Student: The target is a KANL3/Tex30 alpha/beta hydrolase-like domain-containing protein from Mycobacteriales: MPELEGPDAPAQIELGGGVAFLHTPSIPSRGGLALTHGAGGNCESVLLQRIASVWTAAGFTVLRFDLPFRVRKPKGPPHPSRSAEDRLGIASAIELLRAETSGFIAFGGHSYGGRQGSMMAAERPGVVDGLVLTSYPLHPPGKPEKARTQHLPELRTPTVVVHGTKDPFGTTDELSAALALVPAPTLLVDLDGAGHDLAAIKYDTAAKTLAAAVSLFGSVQSDGTVVVPLFDPSR

The starting design is an 81-residue minibinder: MTRYKLRLYRGDEYLGEGEFEYAEYSLEQFDLLRPDLFEPFGSPDLSSMSDDEIAEFLERNGLTVEVEATYPDGRTEVFRE

Computed backbone of the complex, before any changes:
Amino acid sequence: MPELEGPDAPAQIELGGGVAFLHTPSIPSRGGLALTHGAGGNCESVLLQRIASVWTAAGFTVLRFDLPFRVRKPKGPPHPSRSAEDRLGIASAIELLRAETSGFIAFGGHSYGGRQGSMMAAERPGVVDGLVLTSYPLHPPGKPEKARTQHLPELRTPTVVVHGTKDPFGTTDELSAALALVPAPTLLVDLDGAGHDLAAIKYDTAAKTLAAAVSLFGSVQSDGTVVVPLFDPSR
Amino acid sequence: MTRYKLRLYRGDEYLGEGEFEYAEYSLEQFDLLRPDLFEPFGSPDLSSMSDDEIAEFLERNGLTVEVEATYPDGRTEVFRE
Repeated sequence: MPELEGPDAPAQIELGGGVAFLHTPSIPSRGGLALTHGAGGNCESVLLQRIASVWTAAGFTVLRFDLPFRVRKPKGPPHPSRSAEDRLGIASAIELLRAETSGFIAFGGHSYGGRQGSMMAAERPGVVDGLVLTSYPLHPPGKPEKARTQHLPELRTPTVVVHGTKDPFGTTDELSAALALVPAPTLLVDLDGAGHDLAAIKYDTAAKTLAAAVSLFGSVQSDGTVVVPLFDPSR
Repeated sequence: MTRYKLRLYRGDEYLGEGEFEYAEYSLEQFDLLRPDLFEPFGSPDLSSMSDDEIAEFLERNGLTVEVEATYPDGRTEVFRE
């Protein structure tokens, strides 16, 4: 996917030996979103660029970045031996974003990237204030009994999941049951008829991520750590 | 749509291959397609393993993988692990 051009183009910055894209809102930043890709993608995907555009227009600083496995190789799936390195890369992106803005800091990830970020957040409570996961891959296709849910009871971060109803990596009911394990507030948004990709314009996925985030994160307050109202980008 | 072919090796010995549609859970999808290739190594269920457990299993048995991506325009690229 080609990058945006013109006066609204994101700044290219270095992260972990690769290029990341920093989107700065035209108003004082209300918070941030660190945003990454899935097993088959990269940070330049159409879905991520649209999410970044919508969130930046709503007043958020957005950092799109490649996971370490993608920095090492431009295509191909991640290898299991390096998944912990990918979680460290997510932490580094969040740290970079916290240096660029304050306020509510969310992590957003598609597919594999979302799963790695949810695992990182379970290991490090408070590393981010909210999760926005697209096409969370609950289990391998055809193996619903092998759902990867072990970290979910330890996930104390408010979590939005945006999910296609035809996604082979988990049904709506399976995802709803998995999210019930999470002790933090959760919100599941279904995109009727969508598969794993979510990039088709008719599903309006980017707007759905923002609307869900406003709904869930706007109703959540951190105990003893709330210094501003949760974001209200429509103002 | 991009398609993926995984080739399994033990050292320099080619063991076999399979094709699948998604990059996510690629080794697990391969095990589902070609469980016969893993029988000499105890017929593991990769779908029930964590990423670290899969990595240890491959290393313990001297197994490596090669992934070939075929893009919608017909071009291919090969990635080695």

How does it sit on the target?

Tutor: All the structures and outcomes here are computed, with no experiment behind them. In the model, a binder loop running from Y22 to Y25 lies against target residues that include S111, R115, P137 and F169. The binder's first and third helices meet target P80, a loop around binder S47 reaches target K146 and R148, and the last two strands lie along the target's K73 to H79 stretch.

Student: What does Y22A do?

Tutor: Predicted affinity falls sharply. The binder's Y22 rests against target P168 and F169, and with alanine there is no reliable bound model. Proline and phenylalanine are good partners for an aromatic ring, and a methyl group probably cannot cover them.

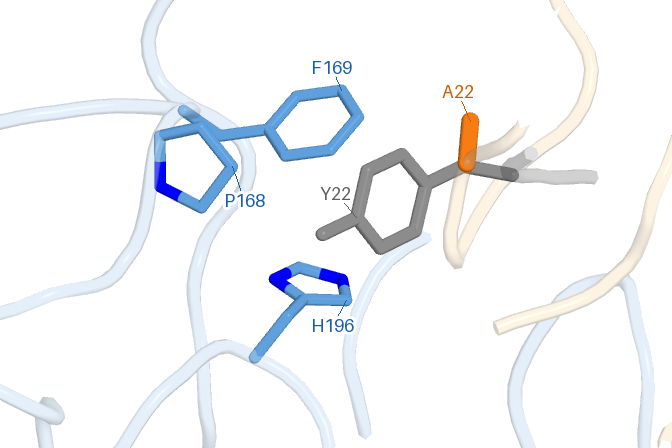
Y22A is shown with the old side chain in gray, the new one in orange and target P168, F169 and H196 in blue. These views use one predicted model apiece and draw its polar contacts as dashes; only those that persist from model to model count as bonds in the text.

Student: And Y25A, in the same loop?

Tutor: That variant ranks worse. Binder Y25 touches target R115, P137, H139, P140, R148 and F169, and hydrogen bonds to the backbone of P137. The alanine variant cannot be placed with confidence, plausibly because so small a residue leaves that space empty.

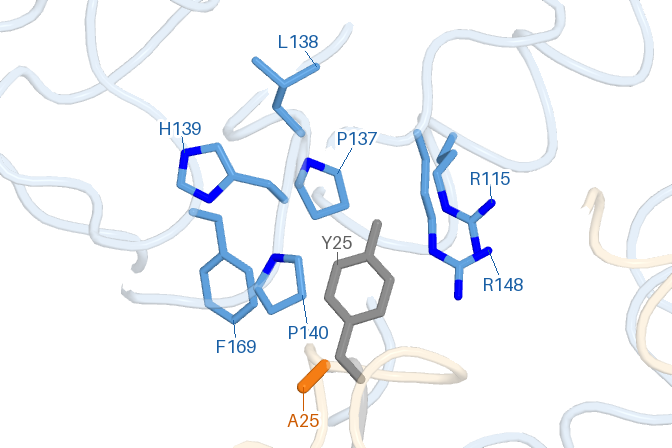
Y25A is shown among target R115, P137, H139, P140, R148 and F169.

Student: How does S47D fare in the other loop?

Tutor: It is predicted to be very harmful. Binder S47 lies against target K146, and its backbone hydrogen bonds to target R148. An acid might seem suited to those basic neighbors, but the variant has no dependable pose, so the contacts leave the cause open.

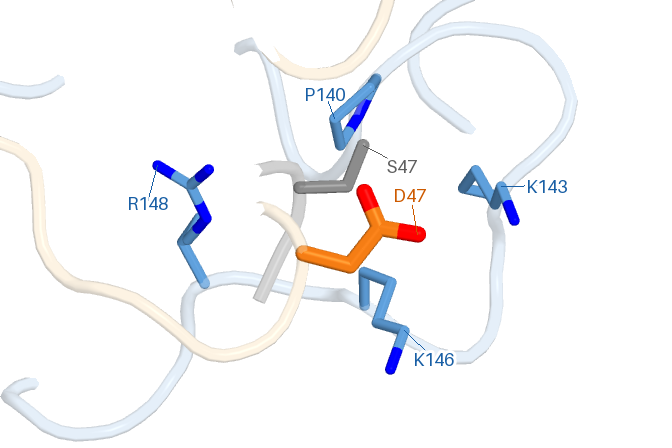
S47D is laid onto the earlier design's pose, beside target P140, K143, K146 and R148.

Student: What about S47T?

Tutor: Predicted affinity rises, and this variant becomes the working design. Threonine keeps both of serine's contacts and also touches target P140. Its extra methyl group probably supplies a little nonpolar surface for the proline ring.

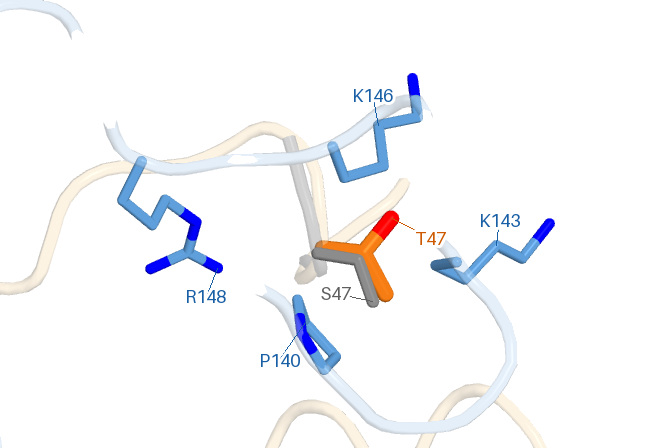
S47T is shown beside target P140, K143, K146 and R148.

Student: And T47W from there?

Tutor: It underperforms in silico, so T47 stays. Tryptophan still touches target P140 and K146, but the backbone hydrogen bond to target R148 goes, and binder Y25 loses contact with target H139 and P140. The bulky ring seems to disturb the surrounding fit.

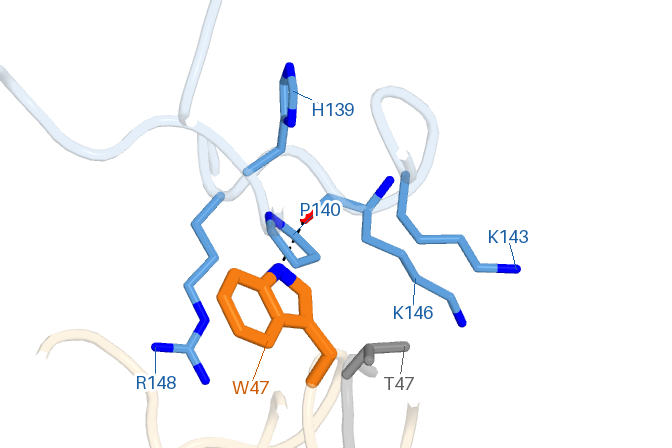
T47W is shown with target H139, P140, K143, K146 and R148.

Student: What happens with E24Y?

Tutor: The variant ranks far worse. From its loop, binder E24 hydrogen bonds to target S111 and the backbone of Y112, forms a salt bridge with R115, and touches A39, Y112, P137 and F169. Tyrosine yields no trustworthy complex. A large neutral ring is probably a poor replacement for a carboxylate that accepts several hydrogen bonds.

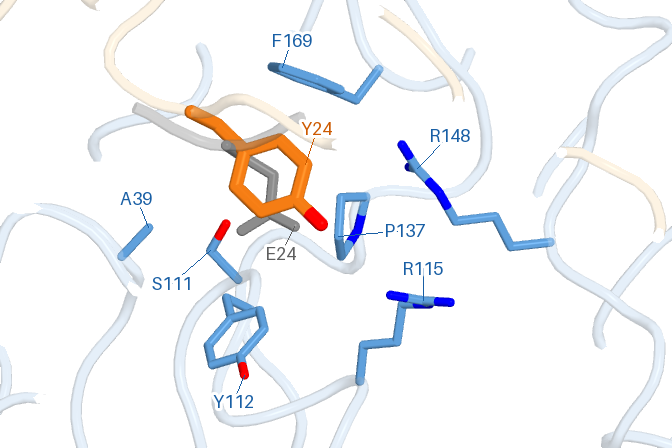
E24Y is shown among target A39, S111, Y112, R115, P137 and F169.

Student: How about Y25F?

Tutor: Predicted affinity is much lower. In the working design, Y25 hydrogen bonds to target R115 as well as the P137 backbone. Phenylalanine lacks only the hydroxyl, yet the binder's placement becomes uncertain, which suggests that the ring needs its polar tip to suit this site.

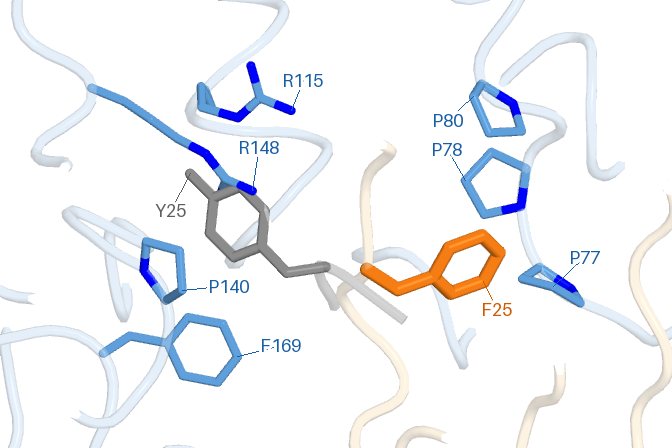
Y25F is shown with target P77, P80, R115, P140, R148 and F169.

Student: And Y25D?

Tutor: This substitution is predicted to be harmful. Aspartate forms a salt bridge with target R148 and touches F169, but gives up tyrosine's other contacts. Binder T47 also loses its backbone hydrogen bond to that arginine. The new charge pair apparently cannot repay those losses.

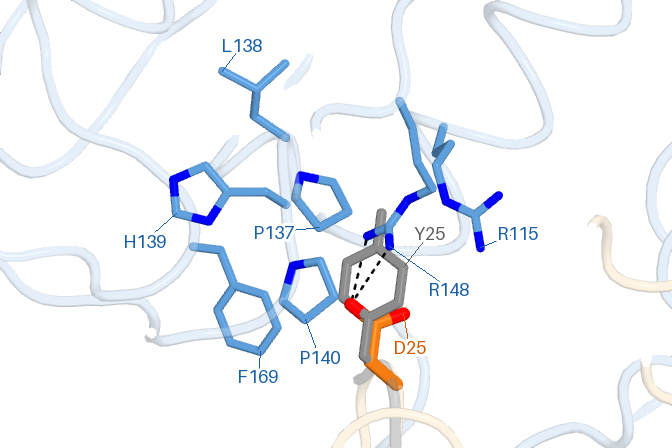
Y25D is shown among target R115, P137, H139, P140, R148 and F169.

Student: What does A69I do, in the third strand?

Tutor: It outperforms the working design in silico by a wide margin, and is carried forward with T47. Alanine has no stable contact with the target, whereas isoleucine lies against target K75, whose long hydrocarbon stem can suit a nonpolar partner. Binder S26 also picks up target P77, and binder F79 trades target G76 for K73. The gain may come from both the added contact and a small shift in how the binder sits.

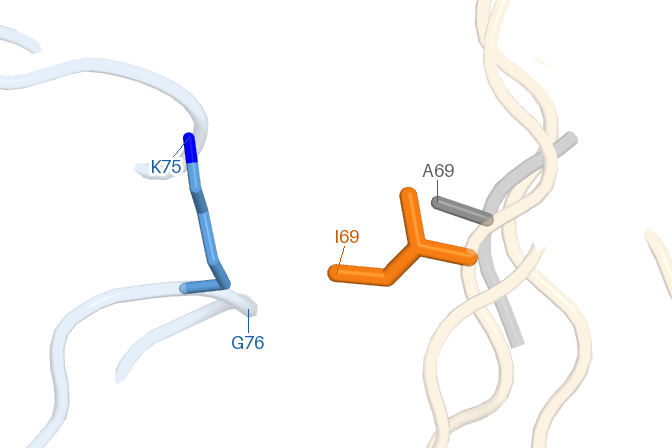
A69I is shown beside target K75 and G76.

Student: And D52E, in the third helix?

Tutor: It is predicted to be harmless but no real help, so the working design keeps D52. Aspartate only grazes target S83, while glutamate reaches target R87 to form a salt bridge. Such pairs often add little when water competes for the charges, which may be the case here.

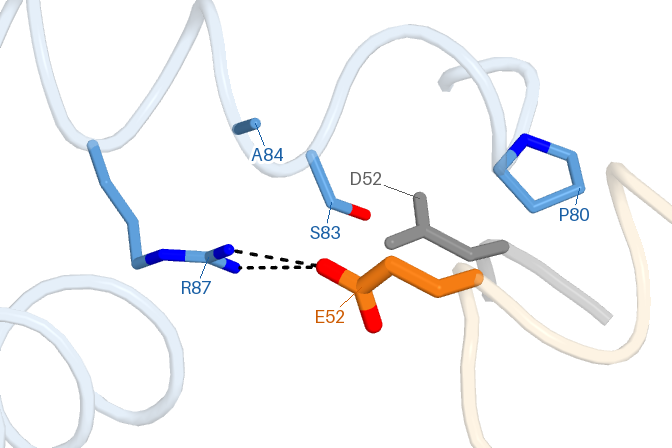
D52E is shown near target P80, S83, A84 and R87.

Student: What about T2I, near the binder's N terminus?

Tutor: Predicted affinity falls steeply. This loop threonine has no lasting contact with the target, yet isoleucine leaves the complex without a convincing model. The interface contacts do not explain the result.

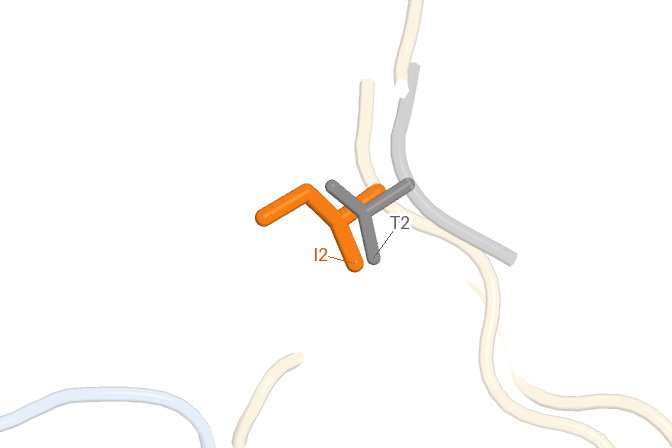
T2I is shown with no target residue close enough to be drawn.

Student: How does E24F compare?

Tutor: It underperforms badly in silico, and no reliable bound arrangement emerges. A phenylalanine side chain cannot make glutamate's hydrogen bonds to target S111 and Y112, or pair with R115. Together with E24Y, this suggests that the site suits a slender polar group better than an aromatic ring.

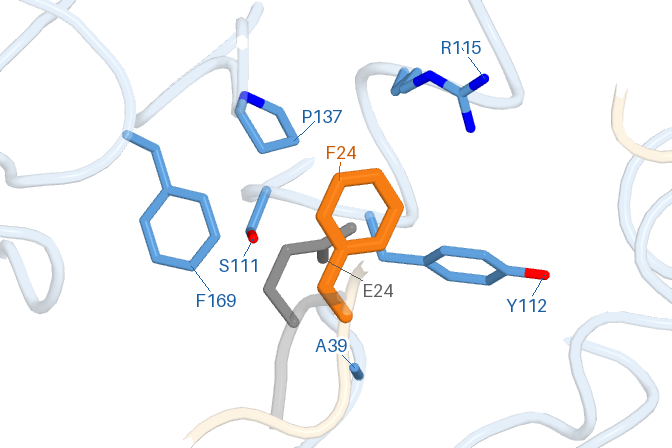
E24F is shown among target A39, S111, Y112, R115, P137 and F169.

Student: And Y25V?

Tutor: That ranks far worse, with the binder's position left uncertain. Valine is short and branched, so it probably cannot span target H139, P140 and F169 as tyrosine does, and it has no hydroxyl for the P137 backbone. All four replacements point to a need for ring and hydroxyl together, though the contacts do not say why alanine and aspartate cost less than valine and phenylalanine.

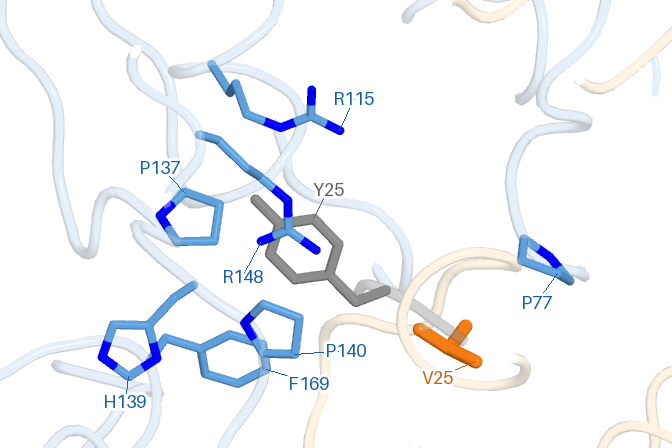
Y25V is shown with target R115, P137, H139, P140, R148 and F169.

Student: What does Q29H do, in the first helix?

Tutor: It is predicted to be strongly harmful. In the working design, Q29 leans on target P141. Histidine holds no consistent contact, and binder S26 loses target P77, although binder Y71 gains target K75. The stiffer ring may not reach where glutamine does, but these modest changes only partly account for so large a drop.

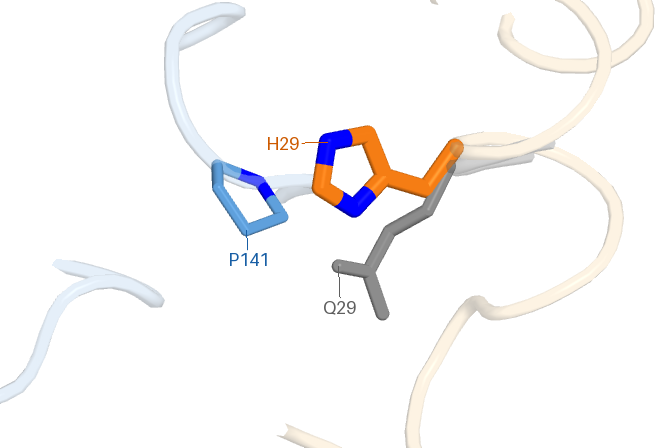
Q29H is shown beside target P141.

Student: And E77D, in the binder's fourth strand?

Tutor: Predicted affinity is about the same, and E77 stays. Either acid merely brushes target K75. Elsewhere, binder E24 loses its salt bridge with target R115 at no evident cost, hinting that its hydrogen bonds and fit matter more than that pairing.

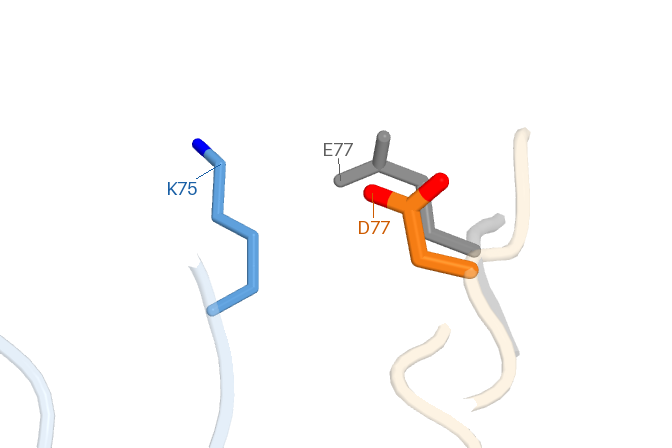
E77D is shown beside target K75.

Student: What about D51E, in the third helix?

Tutor: It is predicted to be helpful, and joins the working design. Both acids touch target P80 and S83 and form a salt bridge with R115. Glutamate exchanges the hydrogen bond to target S83 for one to Q116. Its extra methylene probably lets the carboxylate sit more comfortably by the target's R115 and Q116.

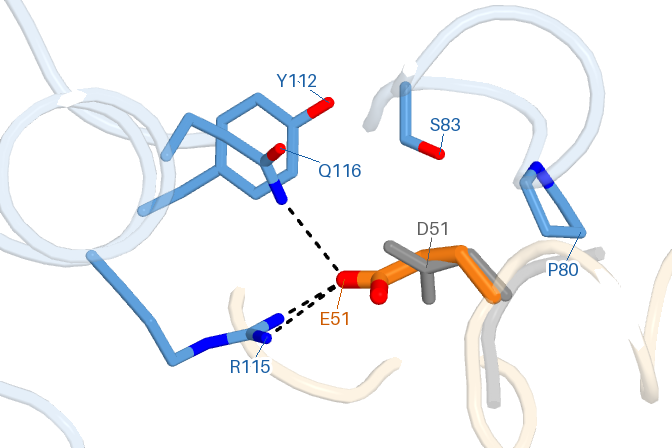
D51E is shown with target P80, S83, Y112, R115 and Q116.

Student: Which design ranks best overall?

Tutor: The one carrying S47T, A69I and D51E, which ranks far better than the start and has a confidently predicted interface: MTRYKLRLYRGDEYLGEGEFEYAEYSLEQFDLLRPDLFEPFGSPDLTSMSEDEIAEFLERNGLTVEVEITYPDGRTEVFRE

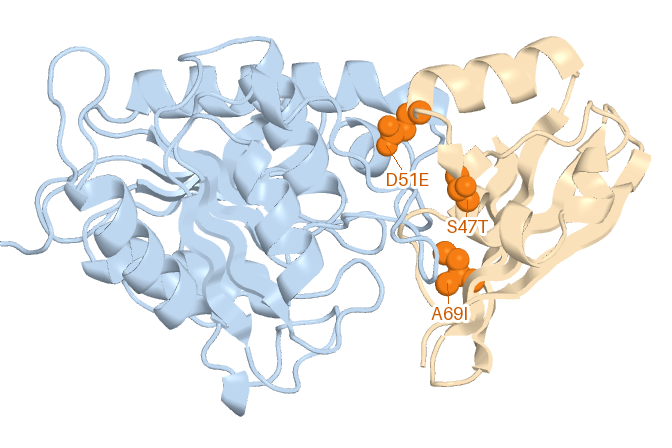
The final complex is shown with the target in pale blue, the binder in pale orange and the side chains of T47, E51 and I69 as orange spheres.

Student: So what does this target want from a binder?

Tutor: The predictions favor a loop with three anchors: Y22 for an aromatic face against target P168 and F169, E24 for hydrogen bonds to target S111 and the Y112 backbone, and Y25 for a ring and hydroxyl beside target P137. Around that loop, they favor a small, neutral threonine at 47 against target P140, the longer acid at 51 reaching target R115 and Q116, and a nonpolar isoleucine at 69 against target K75. They also favor keeping binder Q29 and T2, for less clear reasons, while either acid serves at 52 and 77.

They argue against trimming the binder's Y22 to alanine, putting an aromatic ring at 24, replacing Y25, or placing aspartate or a bulky ring at 47. Nor do they reward a new salt bridge for its own sake, least of all when it displaces close packing and hydrogen bonds.